The target is a cupin domain-containing protein from Deinococcus, possibly a single domain of the full protein. The site is a stretch of strand near its C-terminus, the loop leading into that strand, and a few neighbouring residues.

Target sequence: MHQAKIDETPLRYDTYGPGYLSRGPRTDFGVVVLPPGQDFPNHYHEQTEESFFTLEGHVTLWTNGRRIELGPGDYHRCDPMEMHYFVNEGEVPWRAVFIKAPHNPGDGVTVEWKPGQPVPRIGPDLREE

Starting binder, a 76-residue minibinder: GVKRTRQNPYKDQPEALEEFRQEVRALLAAIAAGGTEGVDPDYAERLRMYESQADALDDPADQELTRELIRAMRAR

Folding the sequences together gives this model.
Amino acid sequence: MHQAKIDETPLRYDTYGPGYLSRGPRTDFGVVVLPPGQDFPNHYHEQTEESFFTLEGHVTLWTNGRRIELGPGDYHRCDPMEMHYFVNEGEVPWRAVFIKAPHNPGDGVTVEWKPGQPVPRIGPDLREE
Amino acid sequence: GVKRTRQNPYKDQPEALEEFRQEVRALLAAIAAGGTEGVDPDYAERLRMYESQADALDDPADQELTRELIRAMRAR
């Protein structure tokens, strides 16, 4: 049995970022907090799908060049090899649950990209230095 | 080409890293004792996970510990 509470879960960057309520063995379950104006680096997972369920606030998601707005009650799943970049363009904190499956902590890859830049192609056959 | 950087999942998280080290050591001990003989339905998935972790860790000692486990798992 494992139990955790959001209020007792450390965030990676102290006041913001991801906080894991559970790590493995098969899935990860956590919360993510982005204050107004804060972003999270563009990245993808090689084998892990990552789902987000927004609890509070709004976030702008860019996924492979598409812009999507998420708000309370909205669900979004990033499939493996799908780049995702989050930025809170609003005036209140964005808070969401995230779920990763399967548990694979080492499969994340940062791809340097910001809105307005050419969108790189990422896929099974694409290799970059 | 686009710059890509593999993320270290335990960066600035020393307690999570120590838990990972203990997991690897326990599994190595179990393999050495023959305790993982037979079916492990997650064996291939776990092997892929440890392969990713070995590439993602910053400390060479942690990389080598993980690769030791990978070699032991592959030898079975």

All structures and binding outcomes here come from computation, and none has been measured. At the start, binder K3, T5 and Q7 pair through their backbones with target E112, T110 and G108. The binder's second helix lies along the target loop from P102 to G106.

Round 1 introduces Y10K and S52A, and predicted affinity is compromised. Binder Y10 only grazes target P105, while S52 rests against target G106. The variant cannot be placed reliably, so the contacts don't show whether losing the ring, losing the hydroxyl or adding a charge is responsible.

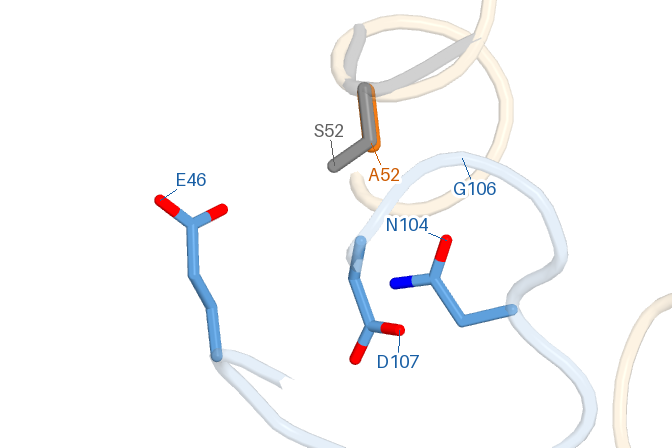
S52A, laid onto the earlier design's pose, near target N104, G106 and D107, with the old side chain gray, the new one orange and target residues blue. The close-ups each come from a single predicted structure, whose polar contacts are dashed; the text counts only contacts that most of the models share.

In round 2, with R4K, modelled binding appears unaffected. The arginine hydrogen-bonds to target Y44 and packs against V109. Lysine keeps V109, and trades the Y44 bond for packing and a hydrogen bond to the backbone at target L126, apparently an even exchange. The starting design remains the current lead.

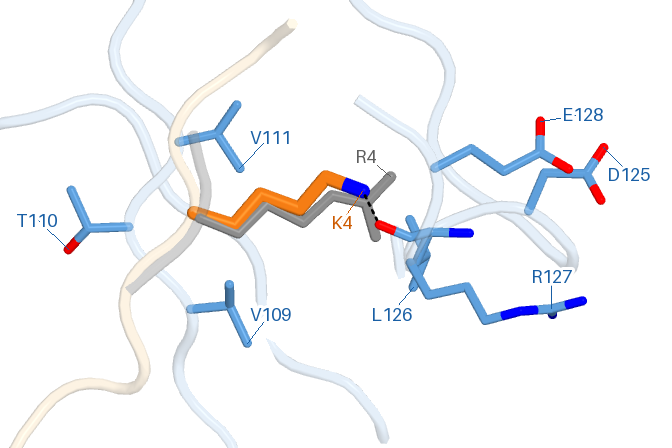
R4K with target V109, V111 and L126.

Round 3 is R6H, and predicted binding moves downward. Binder R6 forms a salt bridge with target E46 and hydrogen-bonds to the backbone of G106. No dependable pose emerges with histidine, which is shorter and mostly neutral, so it probably cannot replace those interactions.

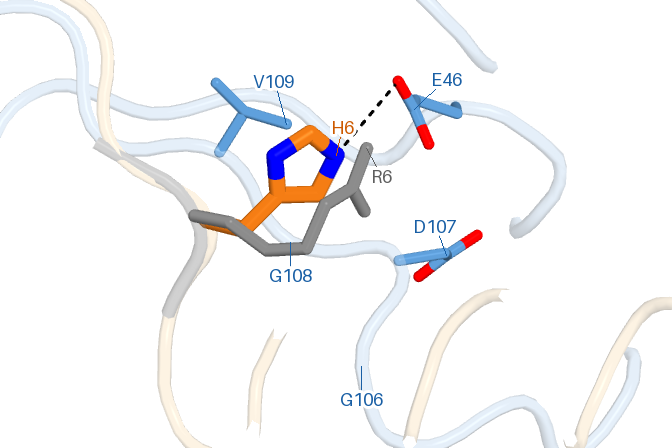
R6H with target E46 and G106.

Swap in M49I and Q53M for round 4 and you get a stronger predicted binder. Binder M49 lies across target H103, N104 and P105, whereas isoleucine here contacts just N104. Position 53 stays on target P105, and methionine plausibly suits that nonpolar ring better than glutamine. Neither change is tested alone, and both enter the current lead.

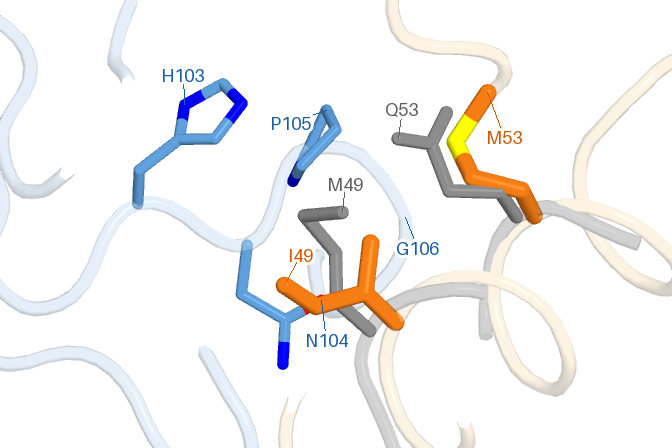
M49I and Q53M with target H103, N104 and P105.

The short version for round 5, K3E: likely no change in predicted binding. Binder K3 packs against target E112 and pairs with its backbone, while glutamate barely reaches the strand. New contacts from binder R4 to target I122 and binder R48 to target Q47 may compensate. The change is not kept.

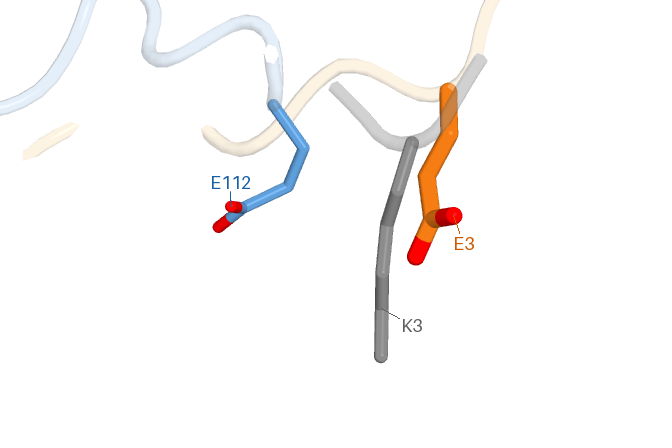
K3E with target E112.

In round 6, the form with V2I and K3E is predicted to grip just as tightly as the current lead. Isoleucine sits on target P120 as valine does, and E3 again loosens contact with target E112. Since K3E alone is neutral, the extra carbon at position 2 seems to add nothing. Neither is kept.

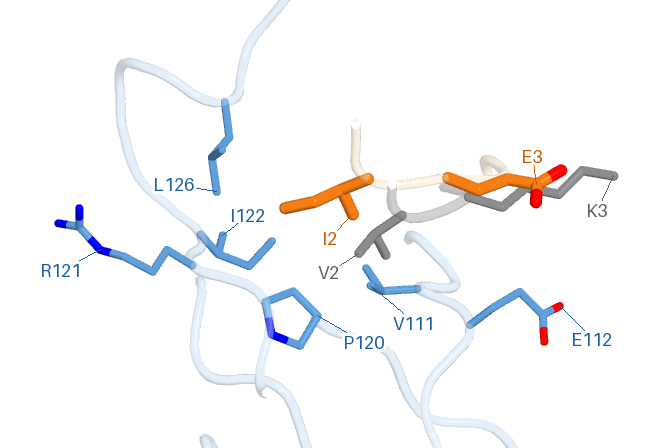
V2I and K3E with target E112 and P120.

Round 7 introduces P9W, and computed affinity is severely compromised. Binder P9 packs against target P105, and the tryptophan variant has no trustworthy pose. Proline is compact and restrains the backbone, so the cause could be crowding, a looser binder loop, or both.

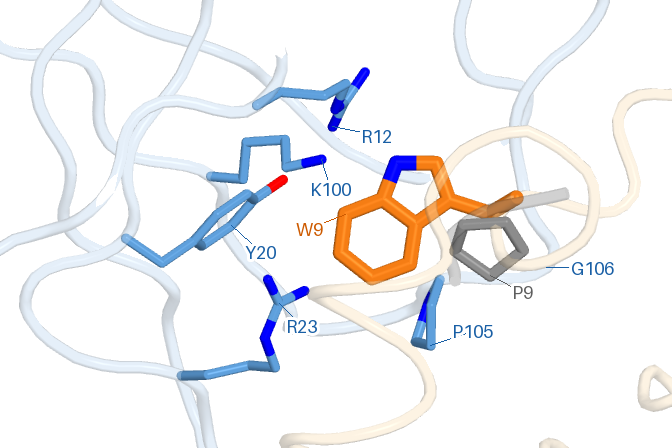
P9W with target R23, P105 and G106.

With R4I and D55L in round 8, predicted binding appears enhanced. Binder R4 by now lies on target V109 and V111, and isoleucine keeps only V111, a natural partner for a branched hydrocarbon. Position 55 has no consistent target contact before or after. Elsewhere, binder P9 and A56 gain packing on target G106, and binder S52 hydrogen-bonds to target N104. The helix may be seating better, but the credit can't be divided. Both changes join the current lead.

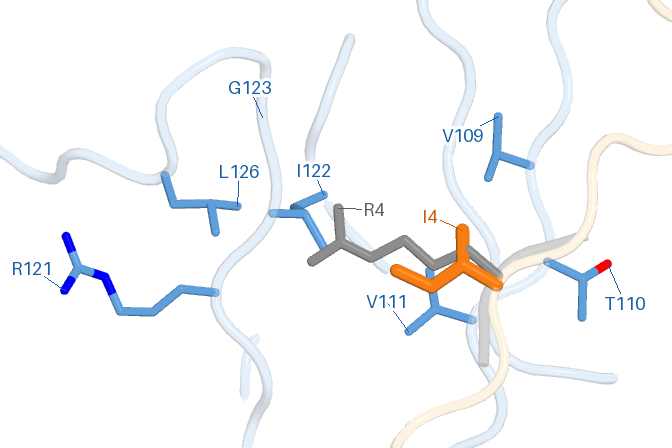
R4I with target V109, V111 and I122.

Round 9 combines R6K and Q7G, and predicted binding heads sharply downward. Beforehand, binder R6 bridges to target E46, while Q7 pairs with target G108, packs on G108 and V109, and hydrogen-bonds to T110. The variant gives no reliable pose. Lysine keeps the charge but not arginine's hydrogen-bonding geometry, and glycine gives up a side chain and adds flexibility, so either could be costly.

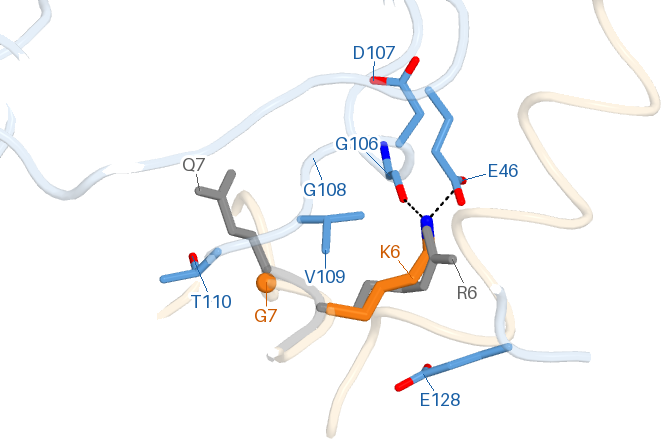
R6K and Q7G with target E46, G108, V109 and T110.

Swap in V2S and R48K for round 10 and the design is predicted to bind much like the current lead. Serine keeps valine's contact with target P120 and adds a hydrogen bond to the backbone of E112. Lysine largely gives up arginine's packing on target Q47. These effects may cancel or both be small, and neither change is kept.

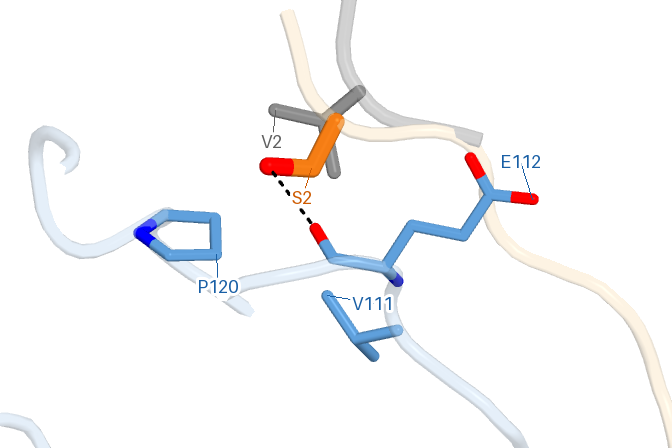
V2S with target V111, E112 and P120.

The short version for round 11, R48M and I49F: binding is expected to be worse. Methionine packs on target Q47 as arginine does. Isoleucine, at this point spanning target H103 to P105, gives way to a ring that misses H103. Binder S52 gains target D107, but binder Q7 loses target V109. The ring may be shifting the fit, though R48M could contribute. The current lead stands.

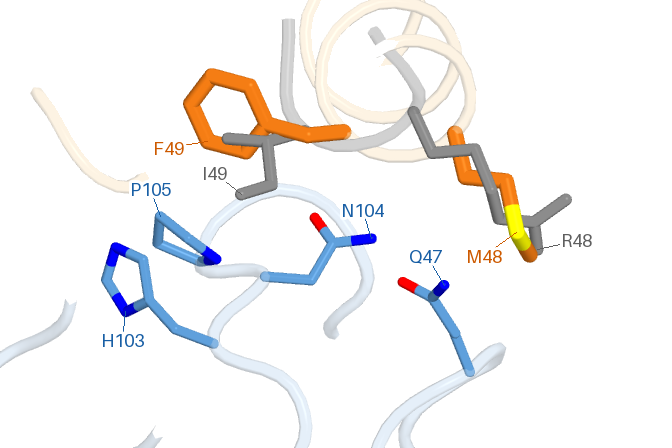
R48M and I49F with target Q47, H103, N104 and P105.

In round 12, the E45Q form is predicted to grip the target far more tightly. The glutamate has no steady contact in the current lead. Glutamine hydrogen-bonds to target Q47 and the backbone of H103, and packs on P102. An amide can donate hydrogen bonds where a carboxylate cannot, and it removes a negative charge from the region of target E46. That probably outweighs the loss of binder R6's bond to target G106. E45Q is carried forward.

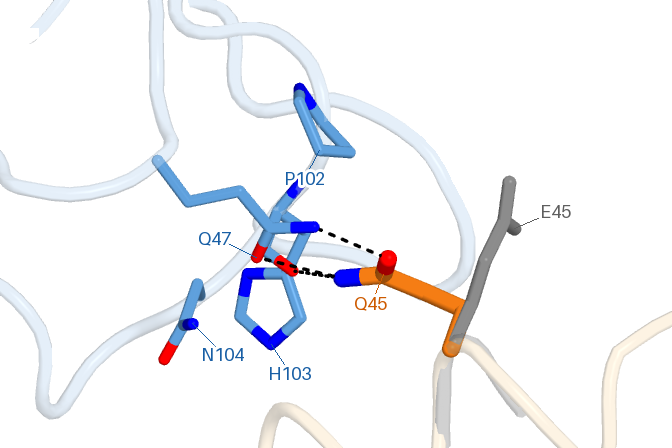
E45Q with target Q47, P102 and H103.

Round 13 introduces Q7R and R48Y, and predicted affinity is badly compromised. Arginine preserves the backbone pairing with target G108, but loses glutamine's V109 and T110 contacts and puts positive charge near target R12. Tyrosine leaves target Q47 for P102 and N104, and binder I4 picks up target L126. Repulsion at position 7 is a plausible cause, though it isn't isolated.

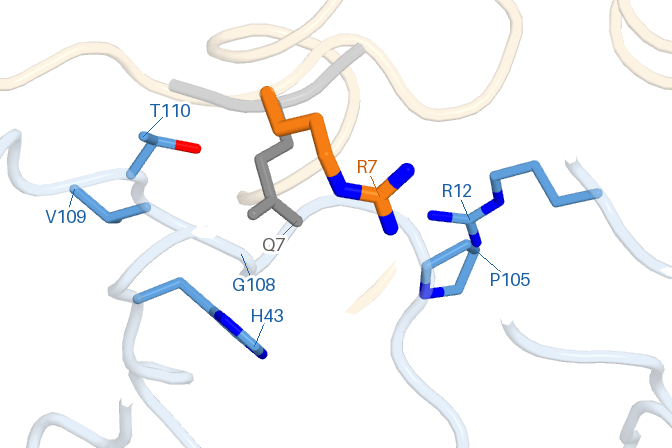
Q7R with target R12, G108, V109 and T110.

With D42R in round 14, modelled binding appears diminished. The aspartate forms a salt bridge with target R26. Arginine still packs against R26, but an attractive pair becomes two neighbouring positive charges, which likely explains the drop.

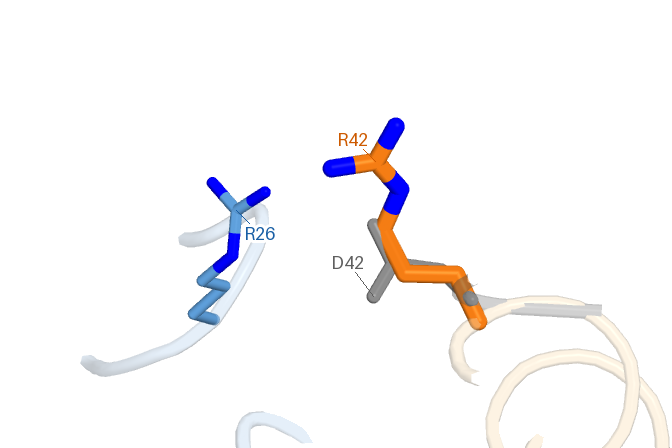
D42R with target R26.

Round 15 pairs K3M with I4A, and predicted binding goes downward. Methionine keeps lysine's backbone pairing and packing at target E112. Alanine only brushes the strand where isoleucine packs on target V111. That lost packing is the likelier cause, although the two changes come together.

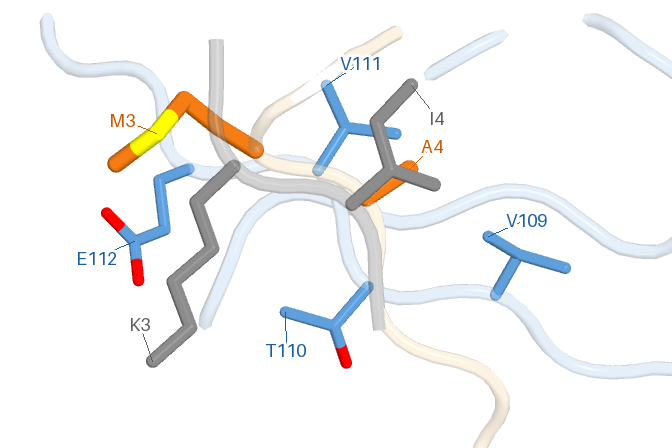
K3M and I4A with target V109, V111 and E112.

Swap in P9R and R48F for round 16 and you get a much weaker predicted binder. Arginine keeps proline's contact with target P105 and hydrogen-bonds to Y20, but loses G106 and approaches the positive charges of R23 and K100. Phenylalanine stays on target Q47, and binder R6 regains its bond to target G106. Given the P9W result, losing proline is the main suspect, with R48F not excluded.

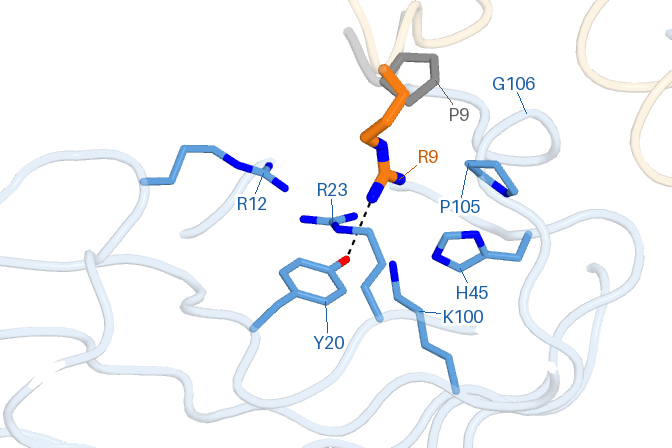
P9R with target Y20, R23, K100 and P105.

The best design overall is the one from round 12, carrying R4I, E45Q, M49I, Q53M and D55L. Its modelled interface is confident, and its predicted binding is far better than the start's.

Final sequence: GVKITRQNPYKDQPEALEEFRQEVRALLAAIAAGGTEGVDPDYAQRLRIYESMALALDDPADQELTRELIRAMRAR

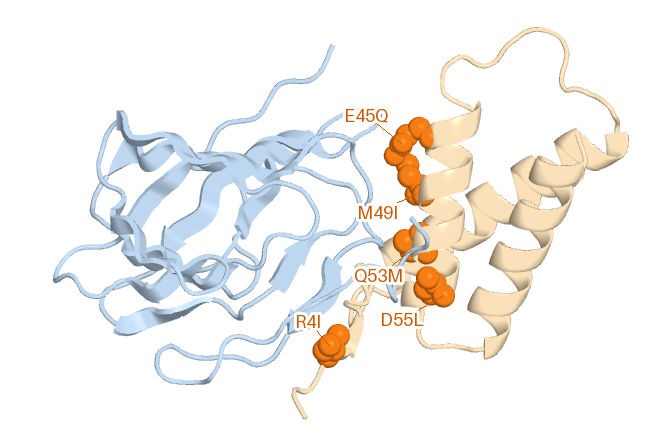
The final complex, with the target pale blue, the binder pale orange and side chains that differ from the start as orange spheres.

The predictions favor a binder that pairs with the target strand from G108 to E112 and rests a helix on the preceding loop. Along the strand, they favor isoleucine at binder position 4 against target V111, arginine at 6 for target E46, glutamine at 7 for target T110, and proline at 9 against target P105 and G106. Binder positions 2 and 3 look tolerant.

The clearest single gain is a neutral amide at binder position 45, reaching target Q47 and the H103 backbone. An acid at 42 suits target R26. Isoleucine at 49, serine at 52 and methionine at 53 cover the target loop, and leucine at 55 accompanies a gain without steady contact, though all four are supported only by paired changes.

The predictions argue against positive charge facing target R12, R23, R26 or K100, and against replacing binder R6 or P9. With less certainty, they also disfavor alanine at binder position 4 and aromatic rings at 48 or 49.